# Designing a minibinder against a MecI family regulator

An arginine stands out on one helix of the target, a bacterial transcriptional regulator of the MecI family, offering both a charged tip and a long hydrocarbon stalk to an 81-residue minibinder. Every structure and binding outcome here is a computer prediction, not a measurement.

Target sequence: MSTPNLPGGDLELAALGALWELGPASAREVHQRIGDPRGLVYTTTAKVLDRLHEKGLVSRRREGKAFVYRAAASREAIGKERARDVVRRLLGDEPRPAMAALIDAVETVDATLLDELGRLVAQKRERKENP

Starting binder: SDEEIRVAIRLLKAILPSQLKAIREKKAAGASKKELKKMLSLAKDMLQNIKIYRMQLNIPKDEREASLAKTLKEVEAEVNN

The predicted pose of the binder on its target:
């Protein structure tokens, strides 16, 4: 099963986010949304879009003398892949002690979250037993 | 589901401050810049996941997310000094 590449940093994610919001858009339109507020030059935004295209995260079509870009990867796909990566790195080589530490941190900061996590775990186990 | 995404956002917001605090504590204890940057990379990815999930639910950035982003930038500057 093939997994989409991940955006490499904040600017790539911002450009992809702009395309999720705008739909098909030129590099100029994306630049107006993410580049101008950051004080970046247009060519920086254009390079970011080209990197996303090389990764298969956006598609583009030539319309006249300019490209129109479109997100090829969904928010859900990117979010799922990044979440999986974060979990893997948090758990590391010793997942049980790492999980215990995470649970302790959650309890300290947001006590009701622990109850909700327990309910979600129960739901997933019930689904598995009663498909 | 939307509920699972909302729980994921709350989870990330709960653990990101602990990750940032851990970076500061490790720096004070003399941890290498390589180790600190590795921990910082994870913190950055946690914040990016908050943003992605929030966007998936069509909800705007809140004050907690803005505060975490500000703290993350401060910690990054401390690591890179």

That arginine is target R82. The binder's second helix runs past it, reaching from target L90 to W20, while its first helix lies along the target's stretch from L102 to K124. Each trial edits the working design, meaning the best binder so far.

Trial 1. E4M+L42M changes both helices. Binder E4 touches target L120 and forms a salt bridge with K124, while binder L42 rests against target V86, R89 and L90. The pair is predicted to render the binder less potent at binding the target and is dropped. No reliable bound arrangement emerges. Losing a charge or a branched side chain could be responsible, but the edits cannot be separated.

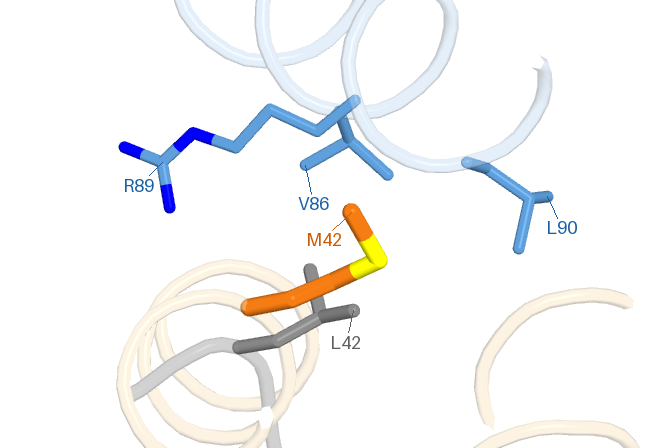
Binder L42M, with the old side chain in gray, the new one in orange, and target V86, R89 and L90 in blue. The close-ups each come from a single predicted structure, whose polar contacts are dashed; the text goes by what most predictions agree on, which may be fewer bonds.

Trial 2. P17K+I59V alters a first-helix proline and a loop isoleucine, neither in steady contact with the target. Judged against the working design, the variant's predicted hold is far firmer, and both edits are carried forward. Binder K17 now leans on target V109, while binder V59 makes no steady contact. Binder I15 gains target L90, and binder N49 touches target A83 and hydrogen-bonds to its backbone, although binder E4 leaves target L120. Replacing proline may let the helix settle better, but neither edit is tested alone.

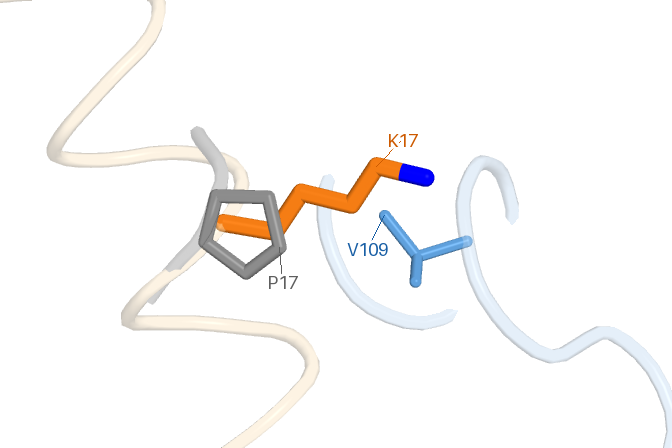
Binder P17K beside target V109.

Trial 3. M46F puts an aromatic ring on the second helix, where methionine touches target L90. Predicted binding deteriorates sharply relative to the working design, so methionine stays. The variant cannot be placed confidently on the target, perhaps because a rigid ring does not fit where a flexible chain does.

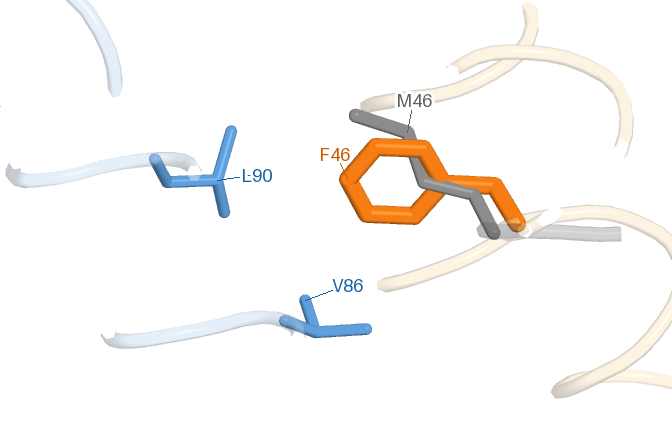
Binder M46F with target V86 and L90.

Trial 4. D45E lengthens a second-helix acid that lies against target R82, forms salt bridges with R82 and R89, and sits near the like-charged D85. The edit is a large loss for predicted binding and is discarded. No dependable complex is obtained. Since charge is preserved, reach probably matters: an extra methylene may misplace the carboxylate between the arginines.

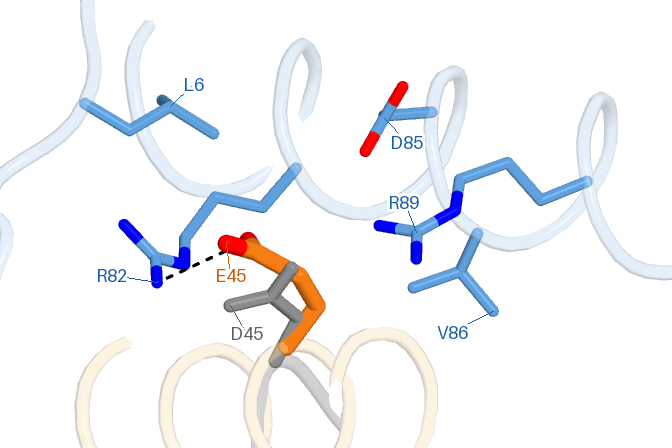
Binder D45E among target L6, R82, D85, V86 and R89.

Trial 5. L12M replaces a first-helix leucine that only grazes target V86. The modelled interaction suffers greatly, and leucine is retained. Binder M12 has no steady target contact, yet the second helix's contacts shift. Binder M46 trades target L90 for V86, and binder D45 stops nestling against target R82. Binder Q48 moves its hydrogen bond from the backbone of target P7 to that of G9 and leans on R82. The leucine may therefore help position the binder's own helices.

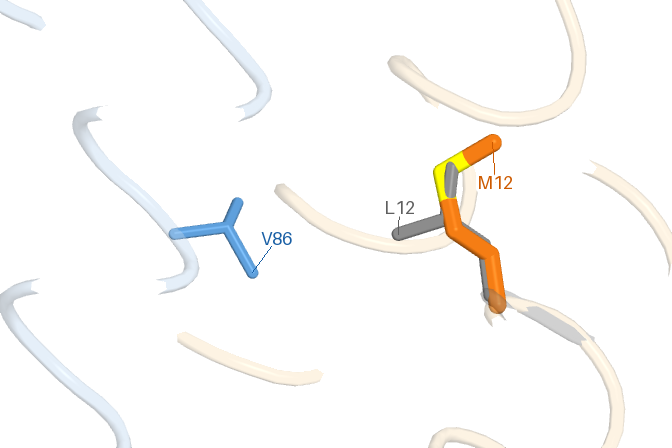
Binder L12M near target V86.

Trial 6. A14K+Y53N replaces a first-helix alanine tucked against target V106 and V109, and a second-helix tyrosine that covers target G79 and hydrogen-bonds to its backbone. With these edits, the computed complex seems much more loosely bound, and neither is kept. Its geometry is uncertain. Lysine could crowd a nonpolar spot, or asparagine could be too small to substitute for tyrosine.

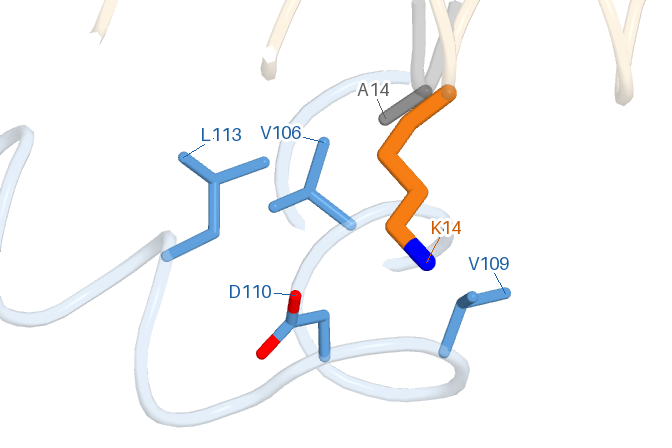
Binder A14K with target V106, V109, D110 and L113.

Trial 7. R10S+Q56S shortens a side chain on each helix. Binder R10 forms salt bridges with target D110 and E116, hydrogen-bonds to T112 and lies on L113; binder Q56 touches target R75 and E76. The edits are expected to make the binder far less potent at binding, so both are dropped. There is no trustworthy structure to inspect. Losing the arginine's charge pairing is a plausible cause, though Q56S may contribute.

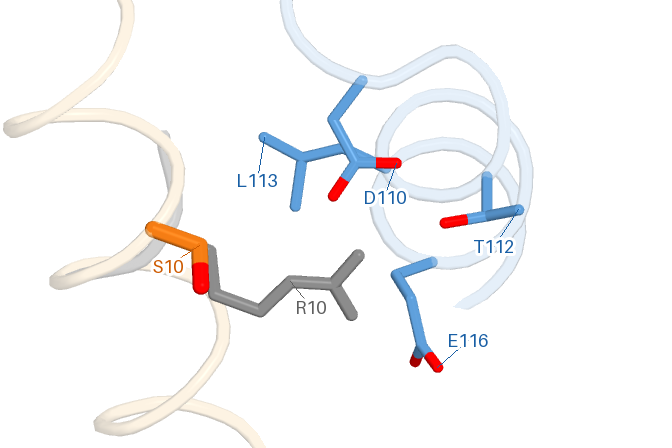
Binder R10S facing target D110, T112, L113 and E116.

Trial 8. R10F+A14L places hydrophobic side chains where binder R10 meets the target's acids and binder A14 meets target V106 and V109. Compared with the working design, the predicted hold is much looser, and the variant is set aside. No clear binding mode appears. Phenylalanine cannot form salt bridges and leucine may be too bulky, so either could account for the result.

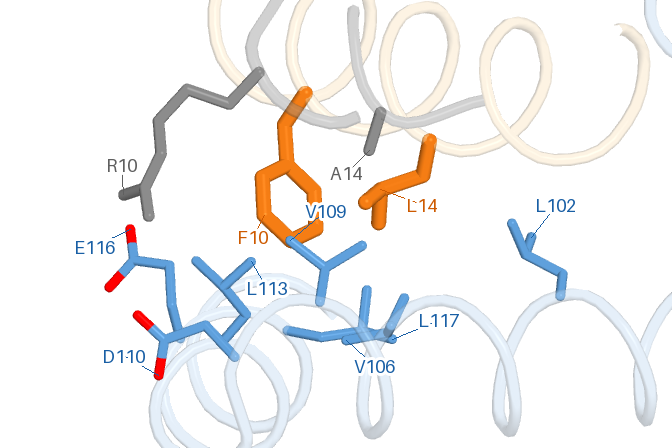
Binder R10F+A14L with target L102, V106, V109, D110, L113, E116 and L117.

Trial 9. L42D introduces an acid where the second-helix leucine lies against target V86, R89 and L90. Computed binding deteriorates steeply, leaving the working design unchanged. The variant finds no convincing placement. Despite the nearby arginine, this patch probably needs nonpolar cover, since stripping water from a carboxylate beside valine and leucine is costly.

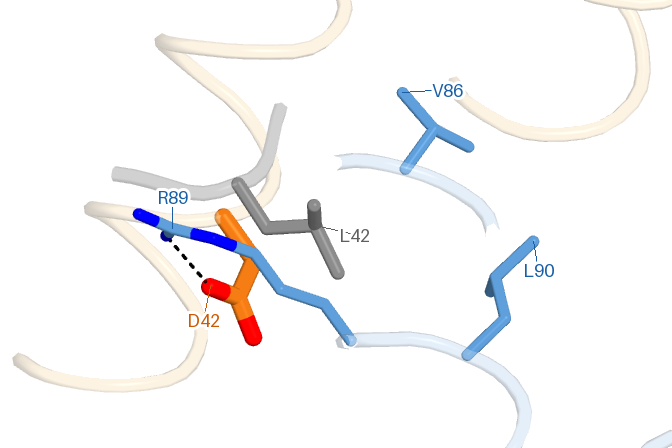
Binder L42D against target V86, R89 and L90.

Trial 10. Y53E exchanges the tyrosine over target G79, hydrogen-bonded to its backbone, for an acid. This is a heavy loss for modelled binding and is not kept. Binder E53 just brushes the glycine, and binder N49 loses its hold on target A83. New contacts from binder E3, M46 and Q48 to target R119, V86 and R82, respectively, do not compensate. A charged group may be poorly suited to the shallow surface formed by glycine and alanine.

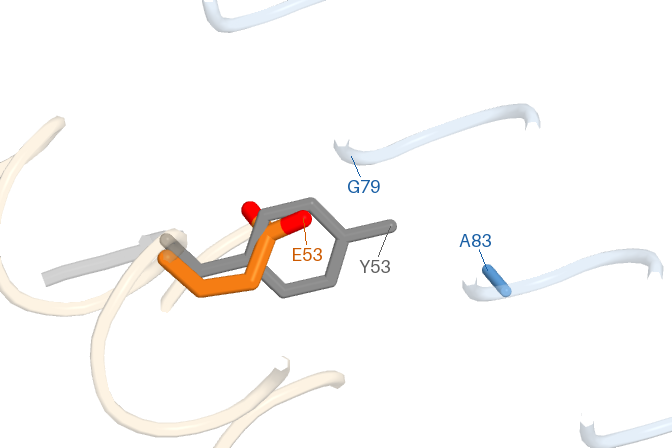
Binder Y53E near target G79 and A83.

Trial 11. N49L replaces a second-helix asparagine that touches target R82 and A83 and hydrogen-bonds to the latter's backbone. The predicted interaction benefits, and the edit joins the working design. Binder L49 spreads across target G79, R82, A83 and V86. Binder L11 gains target V106, binder M46 gains target V86, and binder Q56 hydrogen-bonds to the backbone of target R75, while binder Y53 eases off the glycine. Filling this largely nonpolar hollow apparently outweighs the asparagine's hydrogen bond.

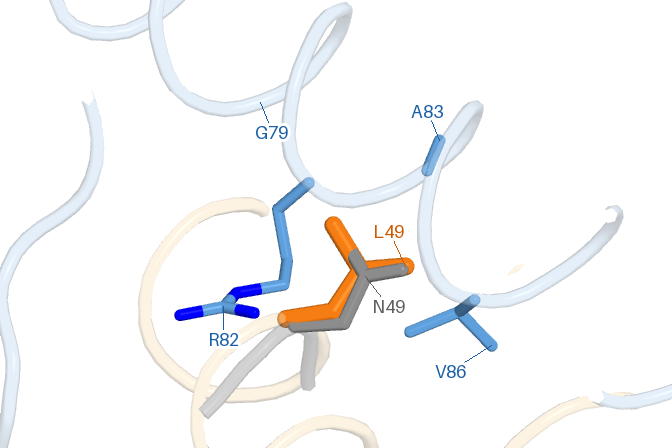
Binder N49L among target G79, R82, A83 and V86.

Trial 12. A28K adds a charge at a first-helix position with no steady target contact. With it, the modelled complex seems about as tightly bound, and the working design keeps alanine. Lysine finds no lasting partner either, which probably explains the indifference.

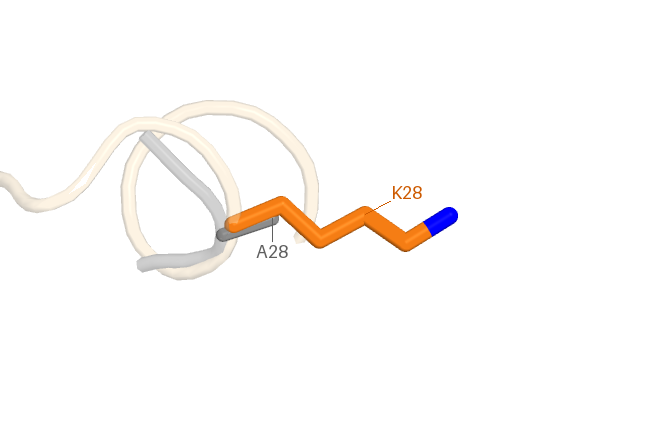
Binder A28K, with no target residue close enough to draw.

Trial 13. D45E+Y53A lengthens the acid bridging target R82 and R89 and trims the tyrosine, which now only skims target G79 and A83. The pair is predicted to leave the binder much less potent at binding and is discarded. Binder E45 pairs with target R82 but loses R89, and remains near D85. Binder Q48 loses hydrogen bonds to target R82 and the P7 backbone, as does binder Q56 to the target's R75 backbone. Given trial 4, the longer acid may suffice to explain this, leaving the cost of Y53A unknown.

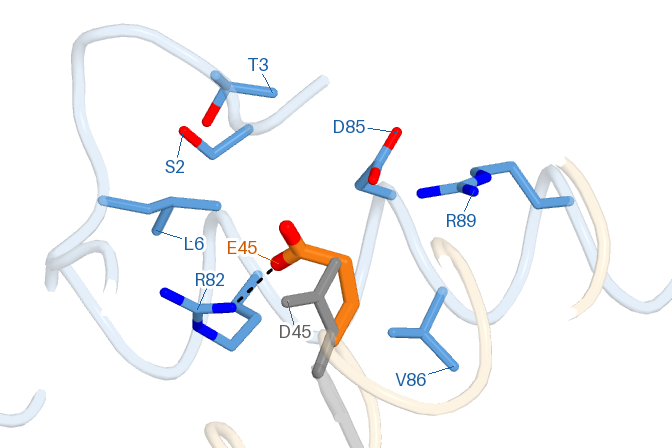
Binder D45E with target S2, T3, L6, R82, D85, V86 and R89.

Trial 14. I15L+D45Q reshapes a first-helix residue touching target L90 and L102 and neutralizes the acid between the target's arginines. Against the working design, the computed hold is looser, so neither edit stays. Binder L15 retains only target L102. Binder Q45 touches target R82 and hydrogen-bonds to R89, as the backbone of binder K38 now also does to that second arginine. Binder L11 and A14 lose target V106, and binder M46 loses target V86. Both missing salt bridges and thinner packing could contribute.

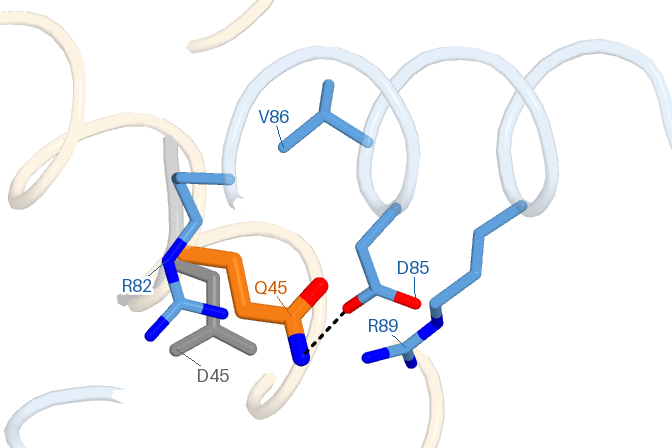
Binder D45Q beside target R82, D85, V86 and R89.

Trial 15. R64P puts proline in the third helix, where arginine makes glancing contact with target V109 and D110. Predicted binding persists essentially unchanged, and the edit is not adopted. Proline has no steady target contact. It often disrupts helices, but this peripheral position appears to tolerate it.

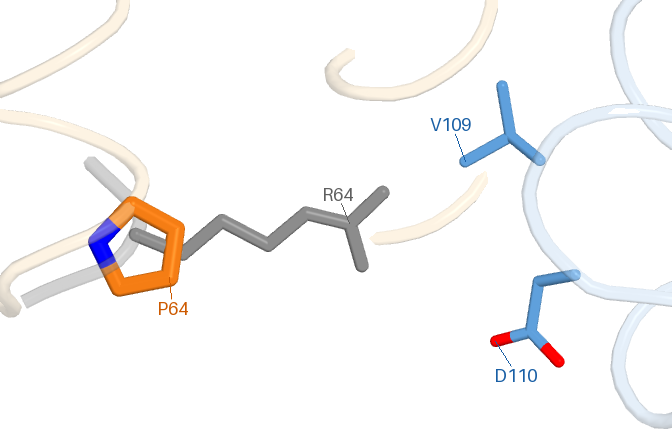
Binder R64P near target V109 and D110.

Trial 16. R10H+L42D replaces the arginine engaging target D110, T112 and L113 and the leucine covering target V86, R89 and L90. The computed interaction suffers badly, and both edits are dropped. Binder H10 keeps only target L113, while binder D42 forms a salt bridge with target R89 but leaves V86 and L90. Binder K17 and M46 also lose target V109 and V86, respectively. The new charge pair seemingly cannot repay these losses; because L42D is damaging alone, the histidine's share is unclear.

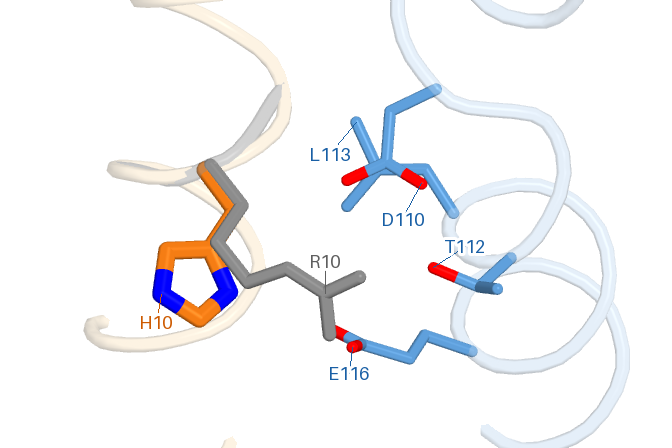
Binder R10H with target D110, T112, L113 and E116.

The best design overall carries P17K+N49L+I59V and is predicted to bind far better than the start, with a confidently modelled interface.

Final binder: SDEEIRVAIRLLKAILKSQLKAIREKKAAGASKKELKKMLSLAKDMLQLIKIYRMQLNVPKDEREASLAKTLKEVEAEVNN

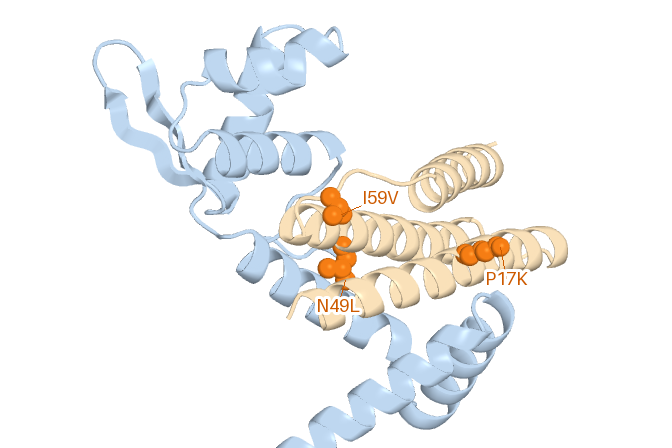
The whole final complex, with the target pale blue, the binder pale orange and side chains that differ from the start as orange spheres.

The predictions favor a binder that combines nonpolar packing with precisely placed charges. On its second helix, that means leucine at 42 and flexible methionine at 46 over target V86 and L90, leucine at 49 beside target G79 and A83, and a short aspartate at 45 between target R82 and R89. On its first helix, the favored design has arginine at 10 toward target D110, small alanine at 14, isoleucine at 15 and lysine instead of proline at 17, though these preferences come only from paired edits. The predictions argue against acids at binder positions 42 and 53, phenylalanine at 46, a longer acid at 45, and methionine in place of leucine at 12, even though that leucine hardly meets the target.